Biochemist: The target is a bacterial sulfotransferase domain-containing protein, with this sequence: MPKPNLIIAGCQKSGTTWLHSCLRKSTHIFGSKIKELNFFNSVDFEKNSESYLGHFPPTEGAQYYMESTPHYFQLPSGRIDTARNIESYLDDPKIIVIFRNPVSRYESAYVHHIMKGRITYRSIIKEFSDENKMLTLGRYAEVLRYWRTIFPDLLVLFHDDLDRDPESLVQNVMNYLNLDNDIEPDDLLFRSNDKIIKADKLDLNWPRMPKLSNDLRKRLVDYYQDDIEELETLTGRDLKHWTK

The starting design is a 65-residue minibinder: MEEKYVKALTSFYKFLKKMGVPYMEAFDLMDDKSKILIEKYNASEKEQAEIWEYALELMATYNKD

Predicted starting complex, target first:
């Protein structure tokens, strides 16, 4: 069983599922059929090697075997150092992370927890909370600094580019991997399947999607300001629009 | 794939369309819904792959209407 050599390691709520689904359309890339394998982020992770490698059957033409676990992108905590576990187990893997405006990421995380039943529905979000790491997971800069000491060639992508120019974002990834880009532009938007089965009722009866209050939005911008400025320094990317 | 997954994912897709959720946000929310269903029903690895593929099929039509 081949070991993976391409890891989409972060970030939660930042488009990693879209990227995985898109990249596996290449004949050069085998993408695991299950996402979020959570192999490297556990104590004694190697005991699960057989189950993990079972997700990567030998595939003709594949130059990369890819998995995506956005929980990997973290600092060492307790006995777990995910970046070191990846480095020690895999042979010079390519690492990708995607960053999203942390204020938008917070809103998305809050909605997720309402959907999970952890938080009661409200149409206007006013709570400033690190429950379920909703604040912490949007602080990217320190984690990036650490991971670059281990993976200096780590590729940084931005969720902003997924909306604006997914074709160029994908081309950038294929260039990073030294692959001919055989992903068709029409495949970036996932073609419809006319055989979609109809459902009788709507899943939710929310009168509107939850949105951040203006006051909470401003507070979140203030909270993330120093992290965003450091991220600009680390990546060279202008992120001024995140703080507006 | 079992009817319960099809119904739940299709129903949530229709909700997102009704609410006018932008494509990339809707994509992320469908991924969230898939994970919630996997946990709720303790889905097998085969079922997890089927759930994800169906969610992708739904999202392929999101901007067509």
């Amino acid at each position: 069983m081949p070991k993976p050599n391409l890891i989409i390691a972060g970030c939660q709520k930042s488009g990693t599922t879209w990227l995985h689904s898109c990249l596996r359309k290449s004949t050069h890339i085998f993408g695991s059929k299950i996402k979020e394998l959570n192999f490297f982020n556990s104590v004694d992770f190697e005991k699960n090697s057989e189950s993990y490698l079972g997700h990567f059957p030998p595939t003709e033409g594949a130059q990369y075997y890819m998995e995506s676990t956005p929980h990997y992108f973290q600092l060492p905590s307790g006995r777990i150092d995910t970046a070191r576990n990846i480095e020690s187990y895999l042979d010079d893997p390519k690492i990708i992370v995607i960053f999203r405006n942390p204020v938008s990421r917070y809103e998305s995380a809050y909605v997720h927890h309402i959907m999970k039943g952890r938080i009661t529905y409200r149409s206007i979000i006013k709570e400033f909370s690190d429950e379920n790491k909703m604040l912490t997971l949007g602080r990217y800069a320190e984690v990036l600094r650490y991971w670059r000491t281990i993976f200096p060639d780590l590729l940084v992508l931005f969720h902003d580019d997924l909306d604006r120019d997914p074709e160029s974002l994908v081309q950038n990834v294929m260039n990073y991997l030294n692959l001919d880009n055989d992903i068709e532009p029409d495949d970036l938007l996932f073609r419809s399947n006319d055989k979609i089965i109809k459902a009788d009722k709507l899943d939710l009866n929310w009168p509107r999607m939850p949105k951040l209050s203006n006051d909470l939005r401003k507070r979140l911008v203030d909270y993330y300001q120093d992290d965003i400025e450091e991220l600009e320094t680390l990546t060279g990317r202008d992120l001024k629009h995140w703080t507006k | 794939m079992e009817e319960k997954y099809v119904k739940a994912l299709t129903s949530f897709y229709k909700f997102l369309k009704k609410m006018g959720v932008p494509y990339m946000e809707a994509f992320d929310l469908m991924d969230d819904k898939s994970k919630i269903l996997i946990e709720k029903y303790n889905a097998s690895e085969k079922e997890q792959a089927e759930i994800w593929e169906y969610a992708l099929e739904l999202m392929a039509t999101y901007n067509k209407d």

Where do they meet?

Structural biologist: The structures and binding effects discussed here are predictions, not measurements. Binder helix 1 lies against the target's loop from I197 to M209. Helix 2 meets target T17, W18 and M115, along with charged residues such as K13 and K116. Helix 3 reaches target H20, R24 and I34.

Biochemist: What does the binder mutation M24Y do to binding?

Structural biologist: Nothing notable is predicted. Like methionine, tyrosine rests against target W18, L162 and D163, and it adds a hydrogen bond to the L162 backbone. This spot on helix 2 seems to accept either bulky side chain. The parent sequence, our best so far, stays unchanged.

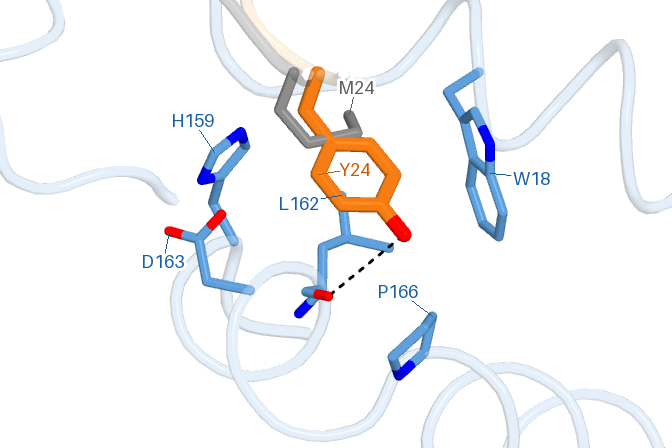
M24Y near target W18, L162 and D163, with the old side chain gray, the new one orange and target residues blue. Only one of the repeated predictions is pictured each time, with dashes for its possible hydrogen bonds; the text counts only contacts that most of the models share.

Biochemist: Would you expect L29R to destabilise the complex?

Structural biologist: No, predicted stability stays about the same. This helix 2 leucine only grazes the target. Arginine reaches target V111 and hydrogen-bonds to S108, but its positive charge lies near target K13, which may cancel the gain. L29 stays.

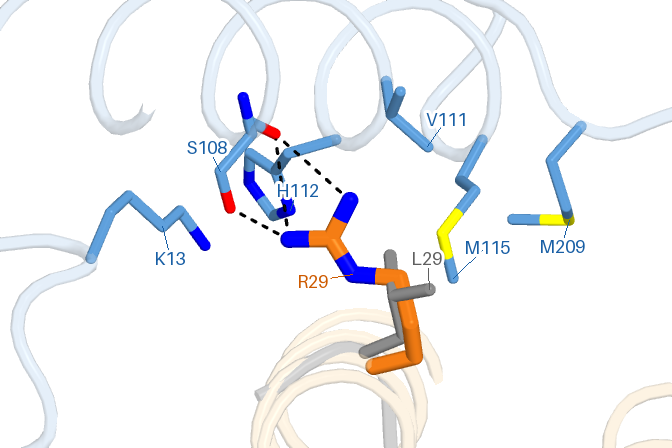
L29R with target K13, S108 and V111.

Biochemist: Could Y54M with K64N weaken the interaction?

Structural biologist: Unlikely; the pair is predicted to strengthen it. In helix 3, tyrosine's hydrogen bond to the target I197 backbone gives way to a faint methionine contact. Loop position 64 makes no lasting contact either way. The contacts don't explain the gain, but both mutations enter the parent sequence.

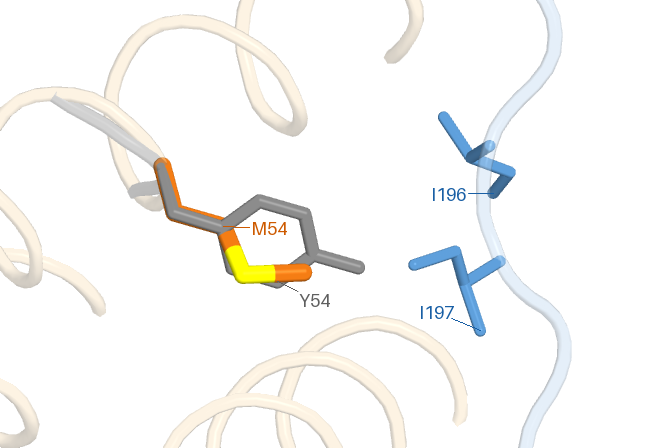
Y54M beside target I196 and I197.

Biochemist: I36N would impair recognition of the target. True?

Structural biologist: Not true; modelled recognition holds steady. Isoleucine in helix 2 touches target H112, M115 and K116, while asparagine keeps only K116. That nonpolar contact appears dispensable, though with nothing gained, I36 remains.

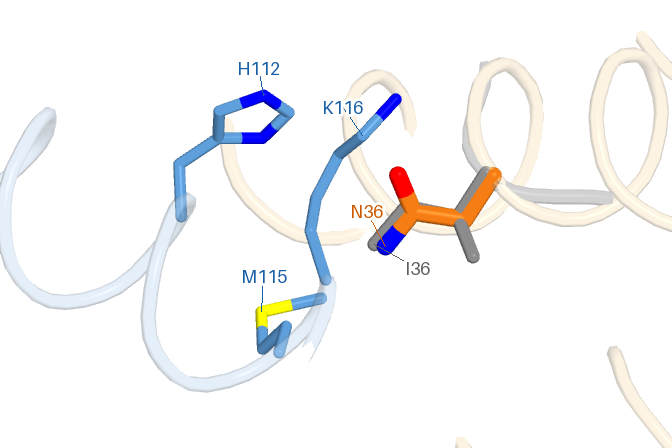
I36N with target H112, M115 and K116.

Biochemist: What does F15L do to binding?

Structural biologist: Predicted binding hardly changes. Phenylalanine in helix 1 nestles against target L204, W206 and M209; leucine trades M209 for L202. This greasy patch apparently needs no aromatic ring. The parent keeps F15.

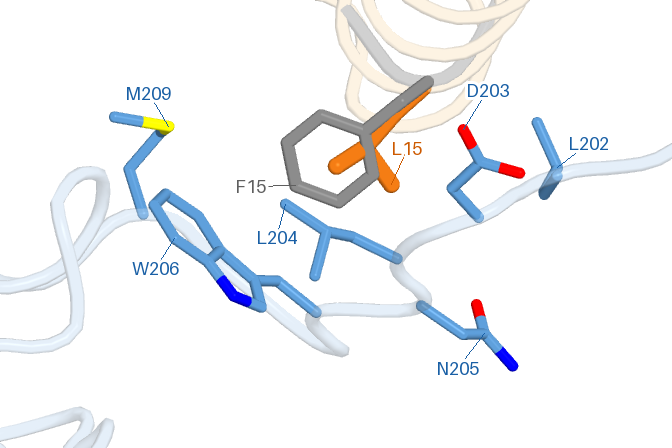
F15L among target L202, L204, W206 and M209.

Biochemist: Would you expect E39Q with Q48L to destabilise the complex?

Structural biologist: Yes, the prediction is a large destabilisation. In helix 2, E39's salt bridge to target K116 becomes a neutral hydrogen bond. In helix 3, leucine sits more firmly on target I34 than glutamine does. The lost charge pair is the likelier cause, although neither mutation is isolated. Both are dropped.

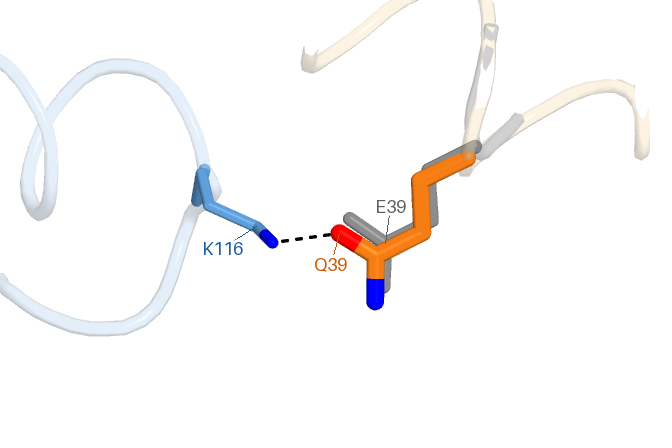
E39Q opposite target K116.

Biochemist: Could D28E with W52F weaken the interaction?

Structural biologist: Unlikely; it should strengthen it, by prediction. Binder residue 28 gives up a salt bridge with target R100, and the longer glutamate instead lies against K13 and hydrogen-bonds to the G15 backbone. At 52, phenylalanine keeps tryptophan's contacts with target T17, H20, R24 and K35, losing S21 and K33. Either the longer reach or the smaller ring might fit better. Both are carried forward.

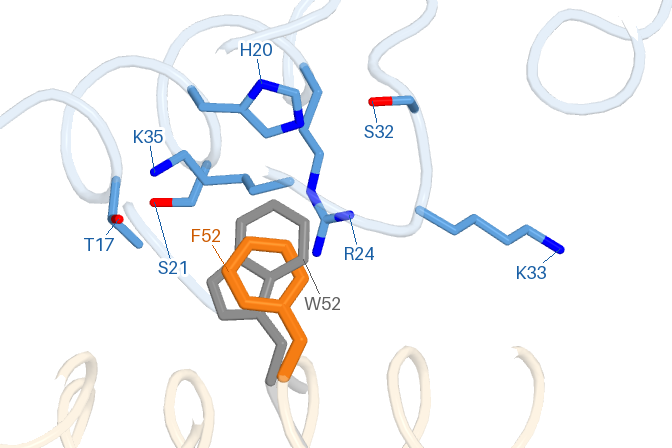
W52F surrounded by target T17, H20, R24 and K35.

Biochemist: E28A with E53D would impair recognition. True?

Structural biologist: True, modelled recognition is impaired. Alanine loses the hydrogen bond to target G15 and scarcely reaches K13, while aspartate in helix 3 preserves the salt bridge to target R24. That points toward position 28, though the shorter acid at 53 may contribute. The parent keeps both glutamates.

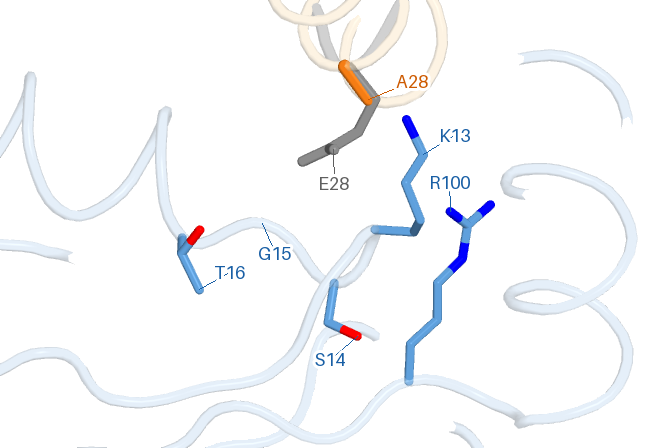
E28A near target K13 and G15.

Biochemist: What does K33D with F52W do to binding?

Structural biologist: It sharply weakens predicted binding. Binder K33, in helix 2, forms a salt bridge with target D203; aspartate loses it and only brushes M115. Tryptophan regains its contact with target K33. Since earlier parents tolerate tryptophan, I suspect the charge reversal, but both may matter. Neither is kept.

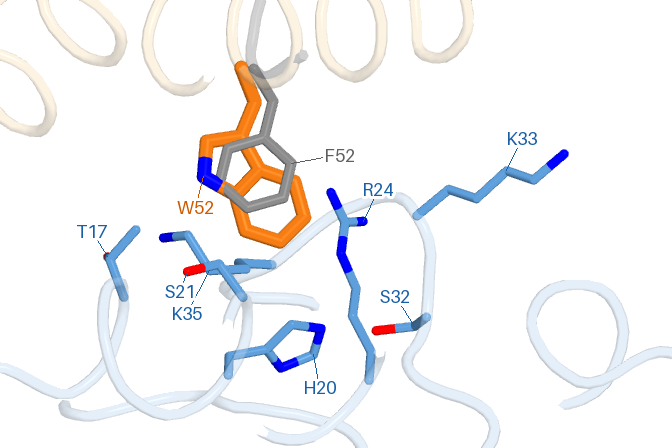
F52W with target T17, H20, R24, K33 and K35.

Biochemist: Would you expect M24N with E53W to destabilise the complex?

Structural biologist: Yes, severely, according to the prediction. Asparagine hydrogen-bonds to target D163 but loses methionine's contact with W18. Tryptophan leans on target R24 but cannot replace glutamate's salt bridge. Lost nonpolar packing, lost charge pairing or both could be responsible. The parent is unchanged.

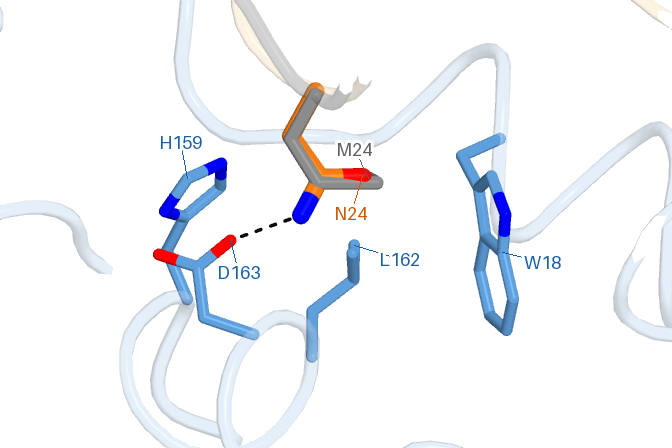
M24N beside target W18, L162 and D163.

Biochemist: Could Y13F with M19L weaken the interaction?

Structural biologist: Yes, a weaker interaction is predicted. Both lie in helix 1. Tyrosine only skims target I196, and phenylalanine has no persistent contact. Leucine keeps methionine's contacts with target R208 and M209, though binder F15 loses M209. These small shifts leave the cause unclear, and both mutations are set aside.

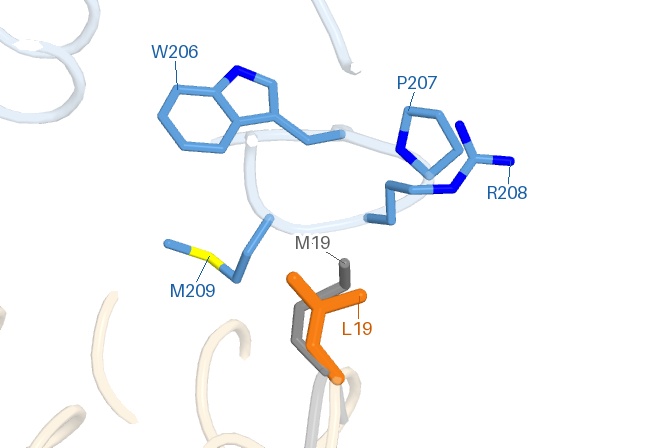
M19L against target R208 and M209.

Biochemist: K14R with F15Q would impair recognition. True?

Structural biologist: True, and the predicted loss is large. Arginine still touches target A199 but lacks lysine's hydrogen bond to its backbone. Glutamine hydrogen-bonds to the target L204 backbone, yet loses W206 and M209. As leucine is tolerated at 15, a polar group on this greasy patch is a plausible cause. Neither is retained.

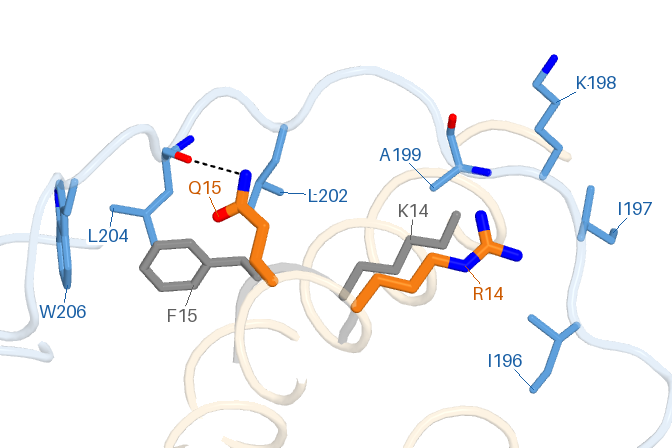
F15Q and K14R with target A199, L202, L204 and W206.

Biochemist: What does K33Y with E39Q do to binding?

Structural biologist: Predicted binding falls steeply. Tyrosine makes only glancing contact with target D203, and glutamine again merely hydrogen-bonds to target K116, so both salt bridges vanish. This fits the earlier losses involving these positions without apportioning blame. The parent keeps both charges.

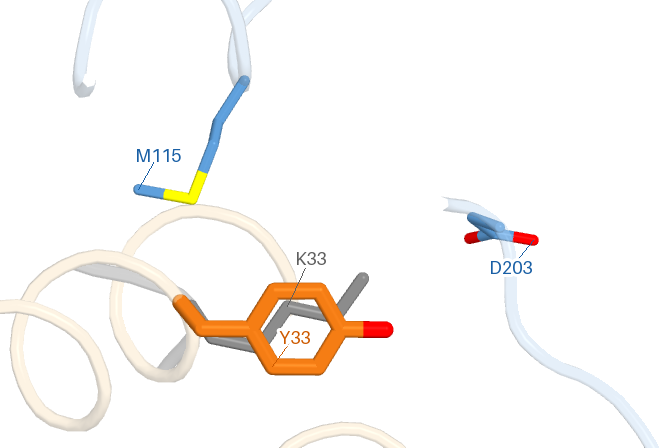
K33Y near target M115 and D203.

Biochemist: Would you expect K14S to destabilise the complex?

Structural biologist: No, the complex is predicted to be more stable. Serine gives up lysine's hydrogen bond to the target A199 backbone and has only slight contact with A199 and L202. Nearby, binder S11 changes how it hydrogen-bonds to target D203. A small side chain may let helix 1 settle against the loop, though the contacts don't establish that. K14S joins the parent sequence.

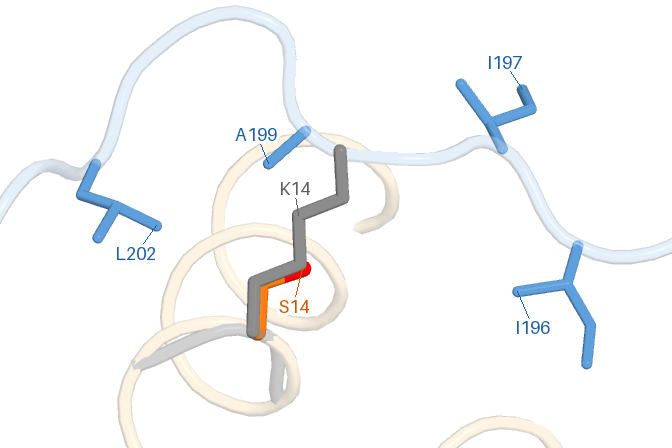
K14S beside target A199 and L202.

Biochemist: Could M19L with M54Y weaken the interaction?

Structural biologist: Unlikely; the predicted interaction stays similar. Leucine again preserves the contacts with target R208 and M209, and neither residue at 54 holds onto the target. Both positions seem tolerant here, unless their effects cancel. The methionines stay.

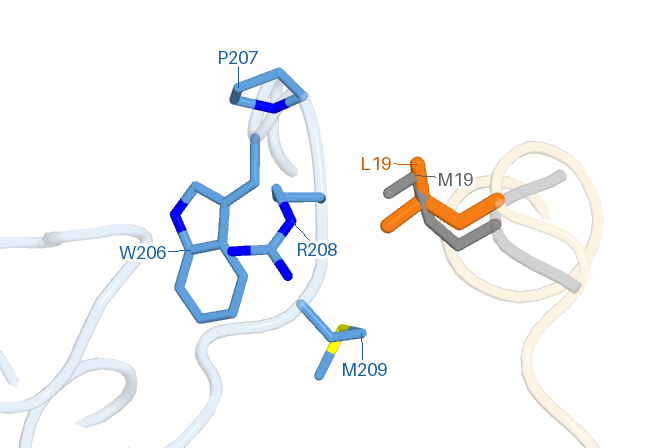
M19L alongside target R208 and M209.

Biochemist: Which design is best overall?

Structural biologist: The one carrying K14S, D28E, W52F, Y54M and K64N. It is predicted to bind far better than the start, with a confidently modelled interface: MEEKYVKALTSFYSFLKKMGVPYMEAFELMDDKSKILIEKYNASEKEQAEIFEMALELMATYNND

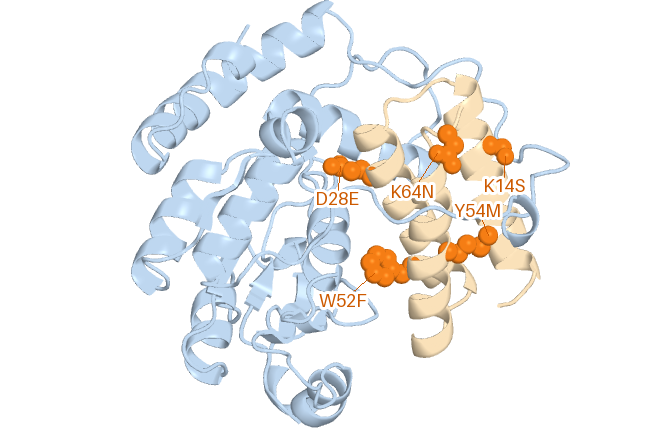
The final complex, with the target pale blue, the binder pale orange and side chains that differ from the start as orange spheres.

Biochemist: So what does this target want from a binder?

Structural biologist: The predictions favor nonpolar side chains at binder 12, 15 and 19, against target L204, W206 and M209, and a small serine at 14. They favor bulk at 24 and 27 by target W18. Glutamate at 28, by target K13, and phenylalanine at 52, by H20 and R24, are favored as a pair.

The modelled interface also uses acids at binder 32, 39 and 53, facing target K13, K116 and R24. Lysine at 33 looks worth keeping, although its salt bridge to target D203 is not evident in the final model. Avoid polar amides at 15 and 24, alanine at 28, and losing the charges at 33, 39 or 53, remembering that these warnings all come from paired mutations. An extra hydrogen bond alone does not ensure better predicted binding.